# An antibody Fv against an AlpA family transcriptional regulator

The binder covered a surface of mixed character on an AlpA family transcriptional regulator from the Rhizobium/Agrobacterium group. The heavy chain of the Fv lay over aromatic and aliphatic side chains in and around the target's strands, while the light chain faced a more charged stretch alongside. All structures and binding outcomes here were computed, and none was measured in an assay.

Target sequence: MIFNDPVGFYTAREVCRITTLSRRSLYRYLDKGRFPYPVEFSKRRKVWWIPDVHQWIRDQLGKPRR

Starting design: VH: QVQLQQPGAELVKPGASVKLSCKASGYTSPAYYMNWVKQRPGQGLEWIGNVLLFNGGTNYNEKFKNKATLTVDTSSSTAYMQLSSLTSDDSAFYYCVRLGSPRQSYWGQGTLVTVSA VL: EIVMTQAAPSVPVTPGESVSISCRSSKSLEKDDYGINLNWFLQRPGQSPQLLIYRISKRASGVPDRFSGSGSETAFTLRTSRVEAEDVGVYYCMQYDGPLLTFGSGTKLELK

Predicted structure:
Amino acid sequence: MIFNDPVGFYTAREVCRITTLSRRSLYRYLDKGRFPYPVEFSKRRKVWWIPDVHQWIRDQLGKPRR
Amino acid sequence: QVQLQQPGAELVKPGASVKLSCKASGYTSPAYYMNWVKQRPGQGLEWIGNVLLFNGGTNYNEKFKNKATLTVDTSSSTAYMQLSSLTSDDSAFYYCVRLGSPRQSYWGQGTLVTVSA
Amino acid sequence: EIVMTQAAPSVPVTPGESVSISCRSSKSLEKDDYGINLNWFLQRPGQSPQLLIYRISKRASGVPDRFSGSGSETAFTLRTSRVEAEDVGVYYCMQYDGPLLTFGSGTKLELK
Repeated sequence: MIFNDPVGFYTAREVCRITTLSRRSLYRYLDKGRFPYPVEFSKRRKVWWIPDVHQWIRDQLGKPRR
Repeated sequence: QVQLQQPGAELVKPGASVKLSCKASGYTSPAYYMNWVKQRPGQGLEWIGNVLLFNGGTNYNEKFKNKATLTVDTSSSTAYMQLSSLTSDDSAFYYCVRLGSPRQSYWGQGTLVTVSA
Repeated sequence: EIVMTQAAPSVPVTPGESVSISCRSSKSLEKDDYGINLNWFLQRPGQSPQLLIYRISKRASGVPDRFSGSGSETAFTLRTSRVEAEDVGVYYCMQYDGPLLTFGSGTKLELK
């Protein structure tokens, strides 16, 4: 029984897994402002707010194929 | 668009405290740091510290750890900075700033704090 | 702790000149997945600072292409070709070592 959207953070690896983006594509999208920006706890600890990632995924489902 | 709203000015007496606010609008995520920056008239920018809107976690410039206290009200997207034991050295503009976006930064208009007897 | 230094506190210019502003860090800045997080801001008189350059060389939204940035390790340069009157103000470098950050001392660009 699931009552809540997950509240928390994904790592870059987890983002790539759930979005099917390669690491290279993720950072290209970030640089172009086409993906939610991470919280940067340090240079080695960047995390993504889970609701933001899920919203991005839902937004992609409505886009034309390339 | 993201906007950061700060009150324009505060006039306070030496020895008192003041609590400055910064209300964010134009976004829904609490997953960012709000930074605070001091600028004395005619002087440069000094970073004071930041606070994560999500959980109130803070990082401080060592110079300001005994002067500033940073807090948040996550539900209203408002960050606060309390300055204690005010002296004339604390008279300055204080900006709230959201940084870390790859192509943009968002600055409040600044609050001018004047410490005067 | 990293100290960011801008050796020239001011640079006098005539409109139409090209100008360079230097910034040095006390030690080599570390890279992240994007490279070095070294940024440049312009504060025009009476205004809040605005982002000009991020990640050493990338222009922020709406910034004219006459502004460019370069550098590596400890030495960084902002250049602007054909200075215009609206380019007058104080230029700050800033390094972001998330979640911490440090501003440079500032360089004022003044009309002669």

Residues are numbered sequentially along each chain, not by an antibody numbering scheme. At the start, the heavy chain touched target V7, F9, Y37, V39, F41, W49 and D52, and the light chain touched target Y27, L30, D31, E40, K43 and K46. A script chose the mutations, and each variant was built on and compared with the best design so far, called the working design.

## 1. Light D32->S/Y96->S

With light D32->S/Y96->S in place, predicted binding fell. D32 in CDR-L1 had formed a salt bridge with target K46 and rested against target K43, though it also sat near the like charge of target E40. Y96 in CDR-L3 had packed on target E40 and made a backbone hydrogen bond to target K43.

The variant could not be placed reliably on the target. Serine supplies neither the charge nor the bulk of these residues, so either loss could have mattered. Both mutations were dropped.

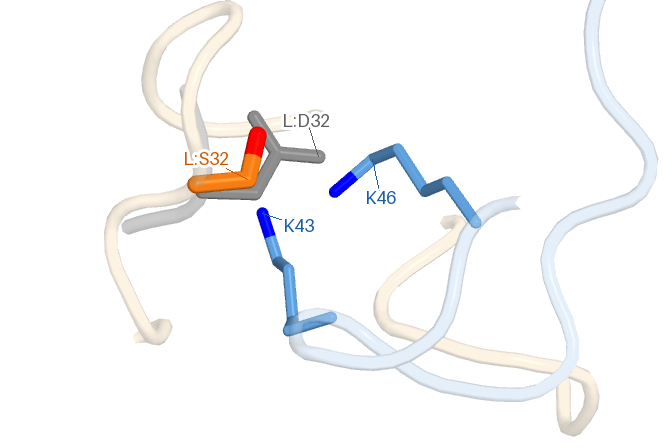
Light D32->S is shown with target K43 and K46, with the old side chain in gray, the new one in orange and target residues in blue. These views use one predicted model apiece and draw its polar contacts as dashes; only those that persist from model to model count as bonds in the text.

## 2. Light Y34->Q

Light Y34->Q seemed not to matter for predicted binding. The CDR-L1 tyrosine had packed against target Y27 and L30. Glutamine kept the Y27 contact, gave up L30 and hydrogen-bonded to target D31 and K46.

An amide can both donate and accept hydrogen bonds, which suits neighbors of opposite charge. The new polar contacts may have roughly repaid the lost packing. The working design stayed as it was.

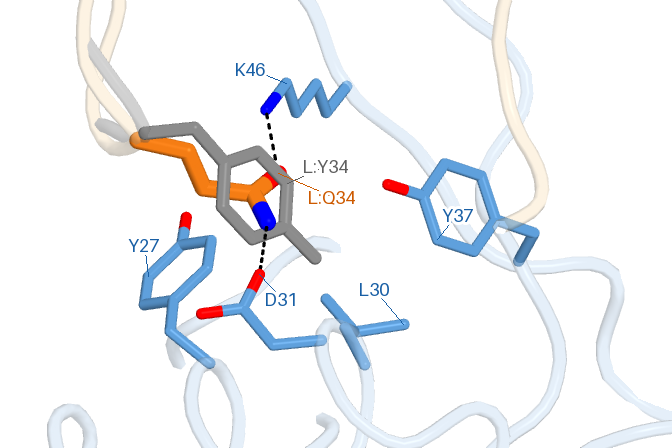
Light Y34->Q is shown with target Y27, L30, D31, Y37 and K46.

## 3. Heavy Y33->N/L52->A

Heavy Y33->N/L52->A appeared strongly unfavorable to predicted binding. Y33 in CDR-H1 had lain against target V39, and L52 in CDR-H2 against target V39 and F41. No dependable binding arrangement emerged for the variant.

Both replacements were smaller, and asparagine is also polar. Together they probably left this hydrophobic strand poorly covered, although their separate costs were unknown. Neither was kept.

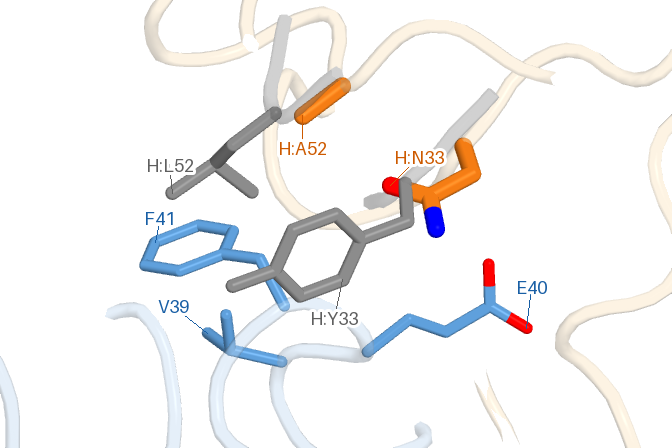
Heavy Y33->N/L52->A is shown with target V39, E40 and F41.

## 4. Heavy G100->V/light N37->D

With heavy G100->V/light N37->D in place, the binder was predicted to outperform the working design. Heavy position 100 in CDR-H3 only grazed target Y37, before and after. Light N37 in CDR-L1 had scarcely reached target E40, and aspartate now put a like charge near it.

Elsewhere, light R55 gained a salt bridge with target D31, and light P99 settled against target F41. Light D32 no longer sat close to target E40. Heavy S29 lost its hydrogen bond to target D52, and light E30 left target K43.

The mutated residues' own contacts did not explain the gain. An indirect adjustment of the loops was plausible, but neither mutation could be credited alone. Both entered the working design.

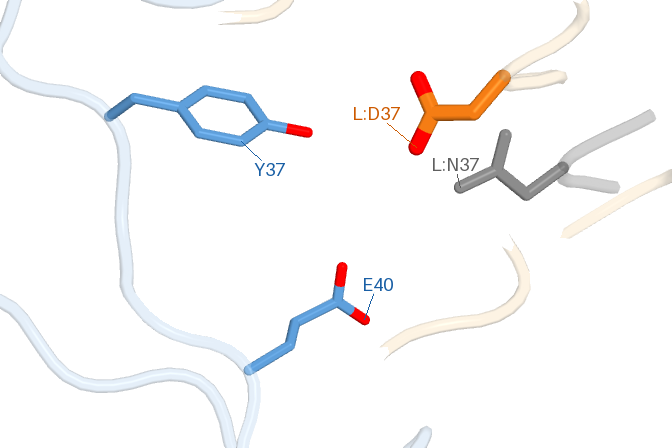
Light N37->D is shown with target Y37 and E40.

## 5. Heavy P30->I

With heavy P30->I in place, predicted binding fell sharply. This CDR-H1 position packed on target W49 as either proline or isoleucine, but the binder shifted on the target.

Proline restricts the backbone and fits well against aromatic rings. It may have held the loop in a shape that another hydrophobic residue could not maintain. Proline was retained.

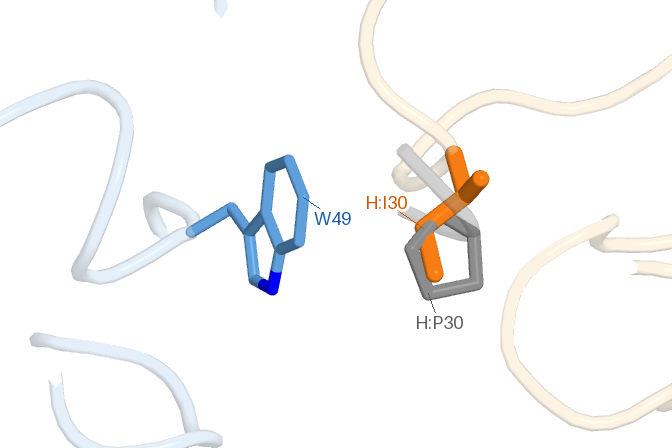
Heavy P30->I is shown with target W49.

## 6. Heavy Y33->L/light D33->E

Heavy Y33->L/light D33->E seemed to hurt predicted binding badly. Heavy Y33 had covered target V39, and light D33 in CDR-L1 had rested against target Y27. The variant's position on the target was too uncertain to assign new contacts.

Leucine kept hydrophobic character without the ring, and glutamate kept the charge on a longer arm. Both variants that replaced heavy Y33 had now fared very poorly, suggesting that the ring mattered, but each carried a second mutation. The pair was discarded.

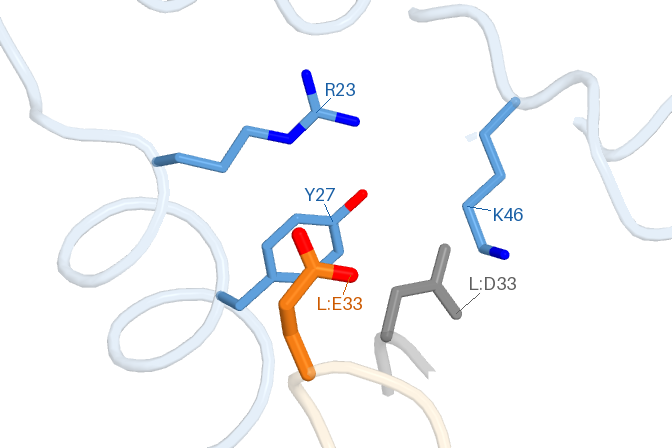
Light D33->E is shown with target R23, Y27 and K46, with the variant laid onto the earlier design's pose.

## 7. Heavy L52->I/light K31->D

Heavy L52->I/light K31->D appeared unfavorable to predicted binding. In the working design, heavy L52 packed on target F41, and isoleucine reached both V39 and F41. Light position 31 in CDR-L1 went from brushing target E40 to brushing target K46.

These contacts gave no clear reason for the decline. Isoleucine's branching near the backbone may have fitted poorly, or the charge reversal may have disturbed the already acidic CDR-L1. Neither mutation was carried forward.

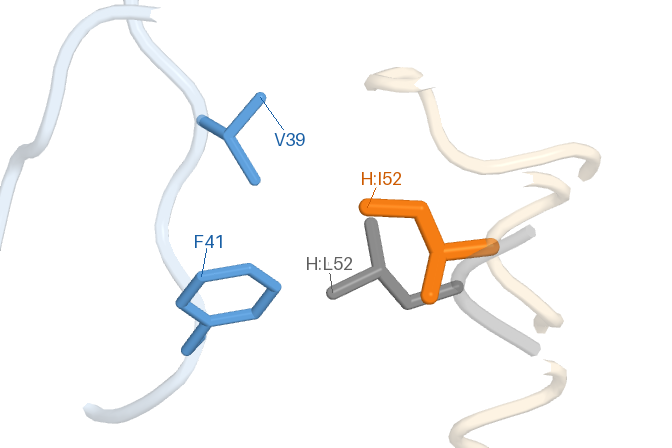
Heavy L52->I is shown with target V39 and F41.

## 8. Heavy Y32->R

With heavy Y32->R in place, the binder was predicted to fall far short of the working design. The CDR-H1 tyrosine had made only marginal contact with target V39, yet its replacement left no reliable placement for the binder.

Direct contact could hardly account for so large an effect. The ring may have supported the loop, or a positive charge may have been poorly tolerated beside the hydrophobic strand. Tyrosine stayed.

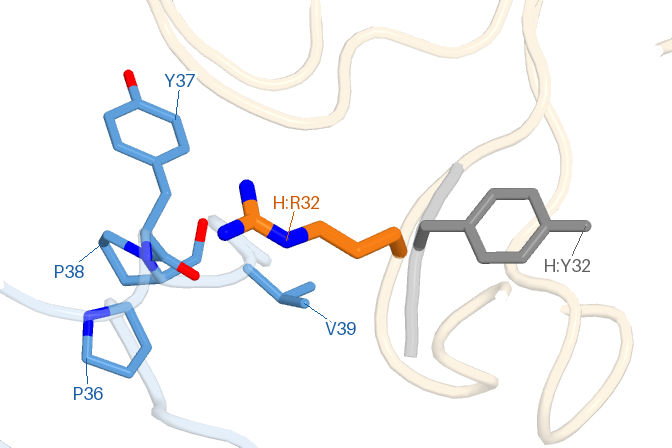
Heavy Y32->R is shown with target P36, Y37, P38 and V39, with the variant laid onto the earlier design's pose.

## 9. Heavy S101->V/P102->L

With heavy S101->V/P102->L in place, predicted binding dropped. Both CDR-H3 residues had packed on target Y37. V101 made no lasting contact, while L102 kept Y37 and also reached target L30. Heavy A31 came away from target F9, and light D97 lost its salt bridge with target K43.

Larger hydrophobic side chains thus brought no net benefit. The serine and proline may have shaped a turn that suited the target's tyrosine, and both were retained.

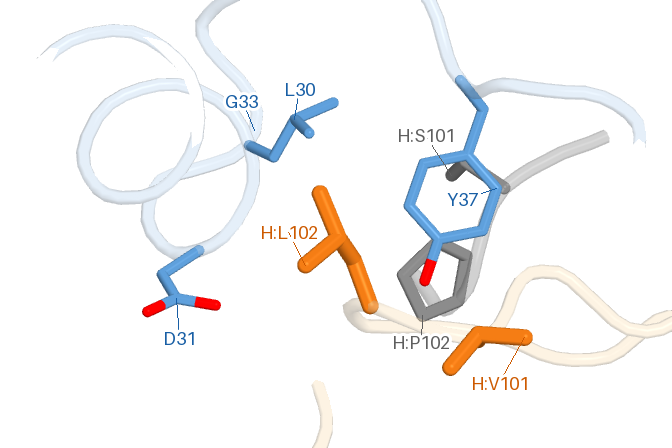
Heavy S101->V/P102->L is shown with target L30, D31, G33 and Y37.

## 10. Heavy S29->Y/A31->P

Heavy S29->Y/A31->P seemed to hurt predicted binding severely. Position 29 in CDR-H1 only skimmed target W49 as either residue. A31 had packed on target F9 and W49, whereas proline kept only W49, and neighboring heavy P30 lost its hold on that ring.

Heavy Y32 gained packing on target V39 and a hydrogen bond to target D52, and light K31 formed a salt bridge with target E40. These gains evidently did not compensate. A bulky tyrosine, a second consecutive proline, or both may have distorted the loop. The variant was set aside.

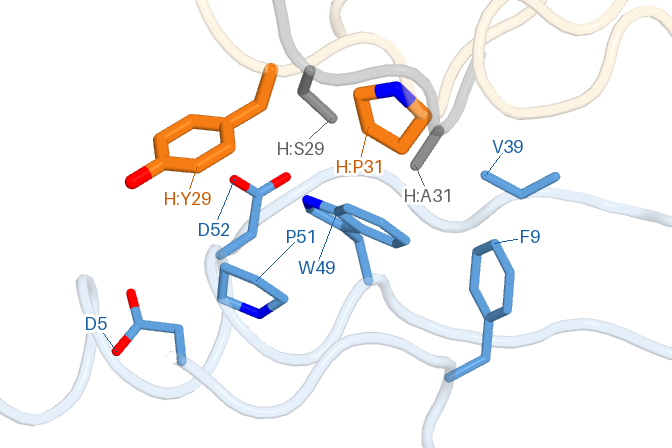
Heavy S29->Y/A31->P is shown with target D5, F9, V39, W49, P51 and D52.

## 11. Light P99->K

Light P99->K appeared highly unfavorable to predicted binding. The CDR-L3 proline had packed against target F41, while lysine found no stable partner. The salt bridge from light D97 to target K43 also disappeared.

A flexible, charged chain was probably a poor substitute for a compact ring against phenylalanine, and it may also have loosened the loop. Proline remained.

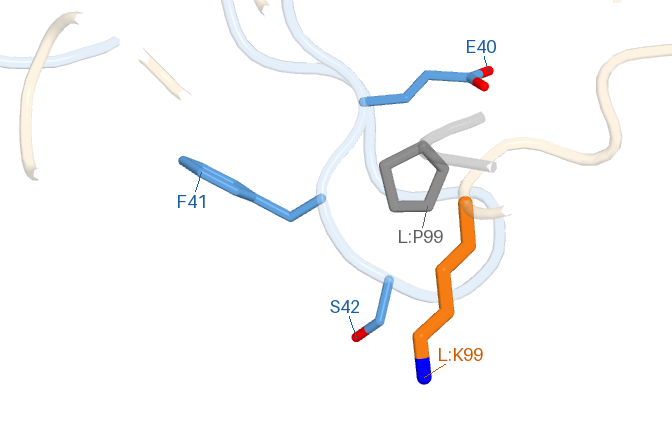
Light P99->K is shown with target E40, F41 and S42.

## 12. Heavy A31->L

With heavy A31->L in place, the binder was predicted to underperform the working design. Alanine had fitted against target F9 and W49. Leucine touched target V39, V47, W48 and W49, but left F9, and the binder moved. Heavy F54 also lost target F9, and light D97 lost both its packing and its salt bridge with target K43.

The larger side chain seemed to make room for itself at the expense of contacts elsewhere. Alanine was kept.

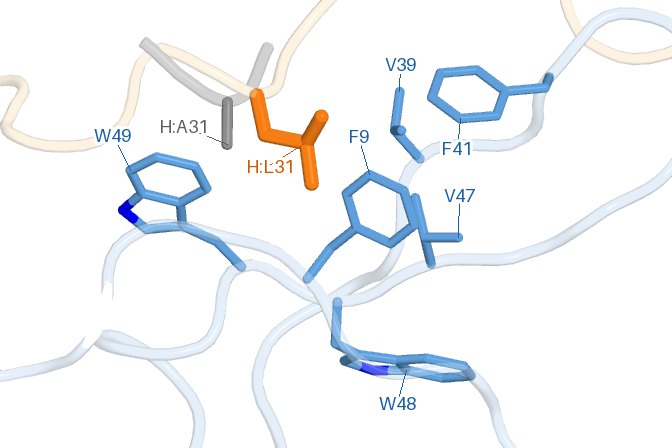
Heavy A31->L is shown with target F9, V39, F41, V47, W48 and W49.

## 13. Heavy L52->F

With heavy L52->F in place, predicted binding rose. Leucine had packed on target F41, while phenylalanine spanned target F9, V39 and F41. Heavy Y33 also gained contact with target F41.

A broad, flat ring probably filled this hydrophobic patch better than an aliphatic side chain could. That reading fitted the earlier alanine and isoleucine variants, although both had carried other mutations. Here the gain belonged to a single mutation, and F52 joined the working design.

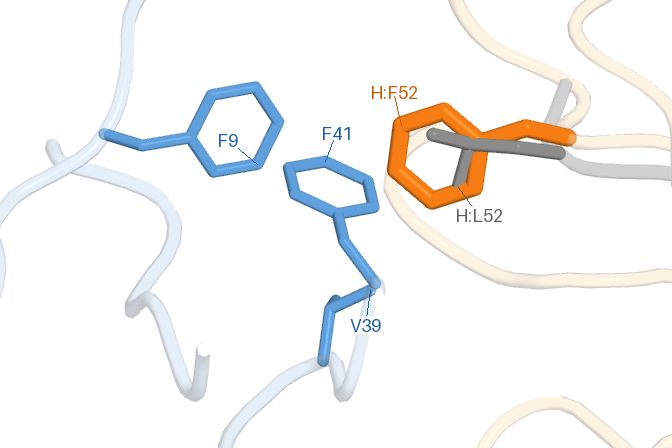
Heavy L52->F is shown with target F9, V39 and F41.

## 14. Light Y34->Q/Y96->K

Light Y34->Q/Y96->K seemed to help predicted binding. Position 34 exchanged packing on target Y27 for a hydrogen bond to target K46. Position 96 exchanged packing on target E40 for a salt bridge with it. Light R55 gained a hydrogen bond to target Y37 and light P99 reached target S42, while light D33 lost a salt bridge with target K46.

Lysine offered target E40 a complementary charge that neither tyrosine nor the earlier serine could. Light Y34->Q alone had been neutral, which pointed toward K96, but that was in an earlier background and K96 was never tested alone. Both mutations were carried forward.

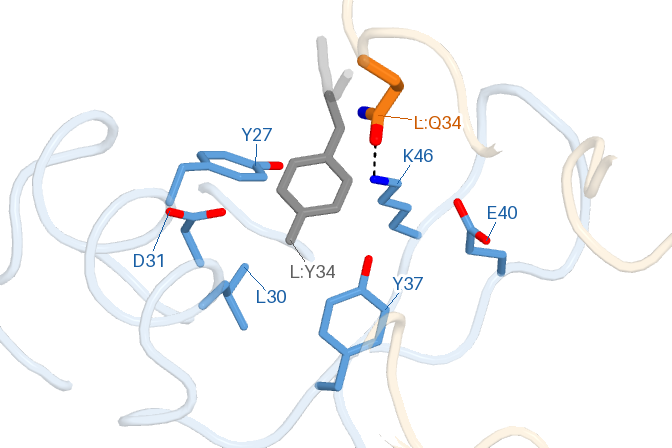
Light Y34->Q is shown with target Y27, L30, D31, Y37, E40 and K46.

## 15. Heavy S29->L/light R55->I

Heavy S29->L/light R55->I appeared strongly unfavorable to predicted binding. Heavy S29 had by now formed a hydrogen bond to target W49, and leucine could only pack against it. Light R55 in CDR-L2 had hydrogen-bonded to target Y37, while isoleucine kept no consistent contact. Light D97 regained its salt bridge with target K43.

Both mutations removed a hydrogen-bonding side chain, which may explain the decline, though their shares could not be separated. Neither was kept.

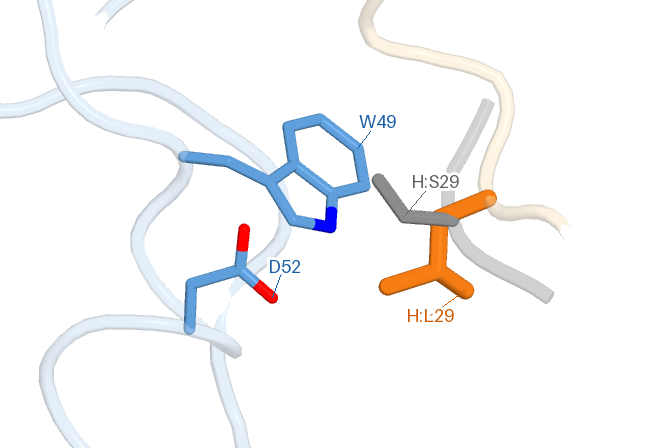
Heavy S29->L is shown with target W49 and D52.

## The final design

The best design overall was variant 14, carrying heavy L52->F/G100->V and light Y34->Q/N37->D/Y96->K. It was predicted to bind far better than the starting design, and its modelled interface was of moderate confidence.

Final design: VH: QVQLQQPGAELVKPGASVKLSCKASGYTSPAYYMNWVKQRPGQGLEWIGNVFLFNGGTNYNEKFKNKATLTVDTSSSTAYMQLSSLTSDDSAFYYCVRLVSPRQSYWGQGTLVTVSA VL: EIVMTQAAPSVPVTPGESVSISCRSSKSLEKDDQGIDLNWFLQRPGQSPQLLIYRISKRASGVPDRFSGSGSETAFTLRTSRVEAEDVGVYYCMQKDGPLLTFGSGTKLELK

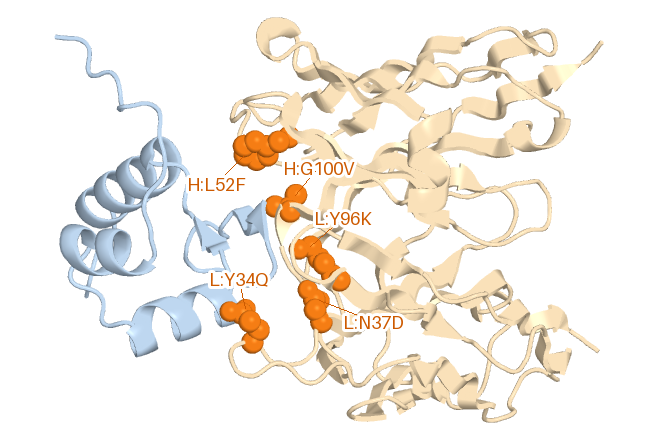
The whole final complex is shown with the target in pale blue, the binder in pale orange and the side chains that differ from the start as orange spheres.

## What this target wants from a binder

The predictions favored aromatic cover for the target's hydrophobic patch: heavy F52 over target F9, V39 and F41, heavy Y33 over V39 and F41, and heavy F54 over V7 and W49. The evidence was cleanest for F52. Around target W49, they favored small or rigid residues, with heavy S29 making a hydrogen bond and heavy P30 and A31 packing closely. Compact residues also suited target Y37, met by heavy S101 and P102, and target F41 and S42, met by light P99.

On the polar side, the favored design paired light K96 with target E40 and light K58 with target D31, and made hydrogen bonds from light Q34 to target K46 and light R55 to target Y37. Heavy V100 and light D37 helped as a pair for unclear reasons, despite D37's like charge near target E40. A salt bridge to target K43 appeared dispensable, since the final design lacked it.

The predictions argued against enlarging heavy A31, replacing heavy P30 with isoleucine, and putting a positive charge at heavy 32 or light 99. With less certainty, because the mutations came in pairs, they also disfavored removing the heavy Y33 ring, adding bulk at heavy 29, 101 or 102, and making light 55 hydrophobic. Extra contacts did not reliably improve predicted binding, particularly when the surrounding loops lost their fit.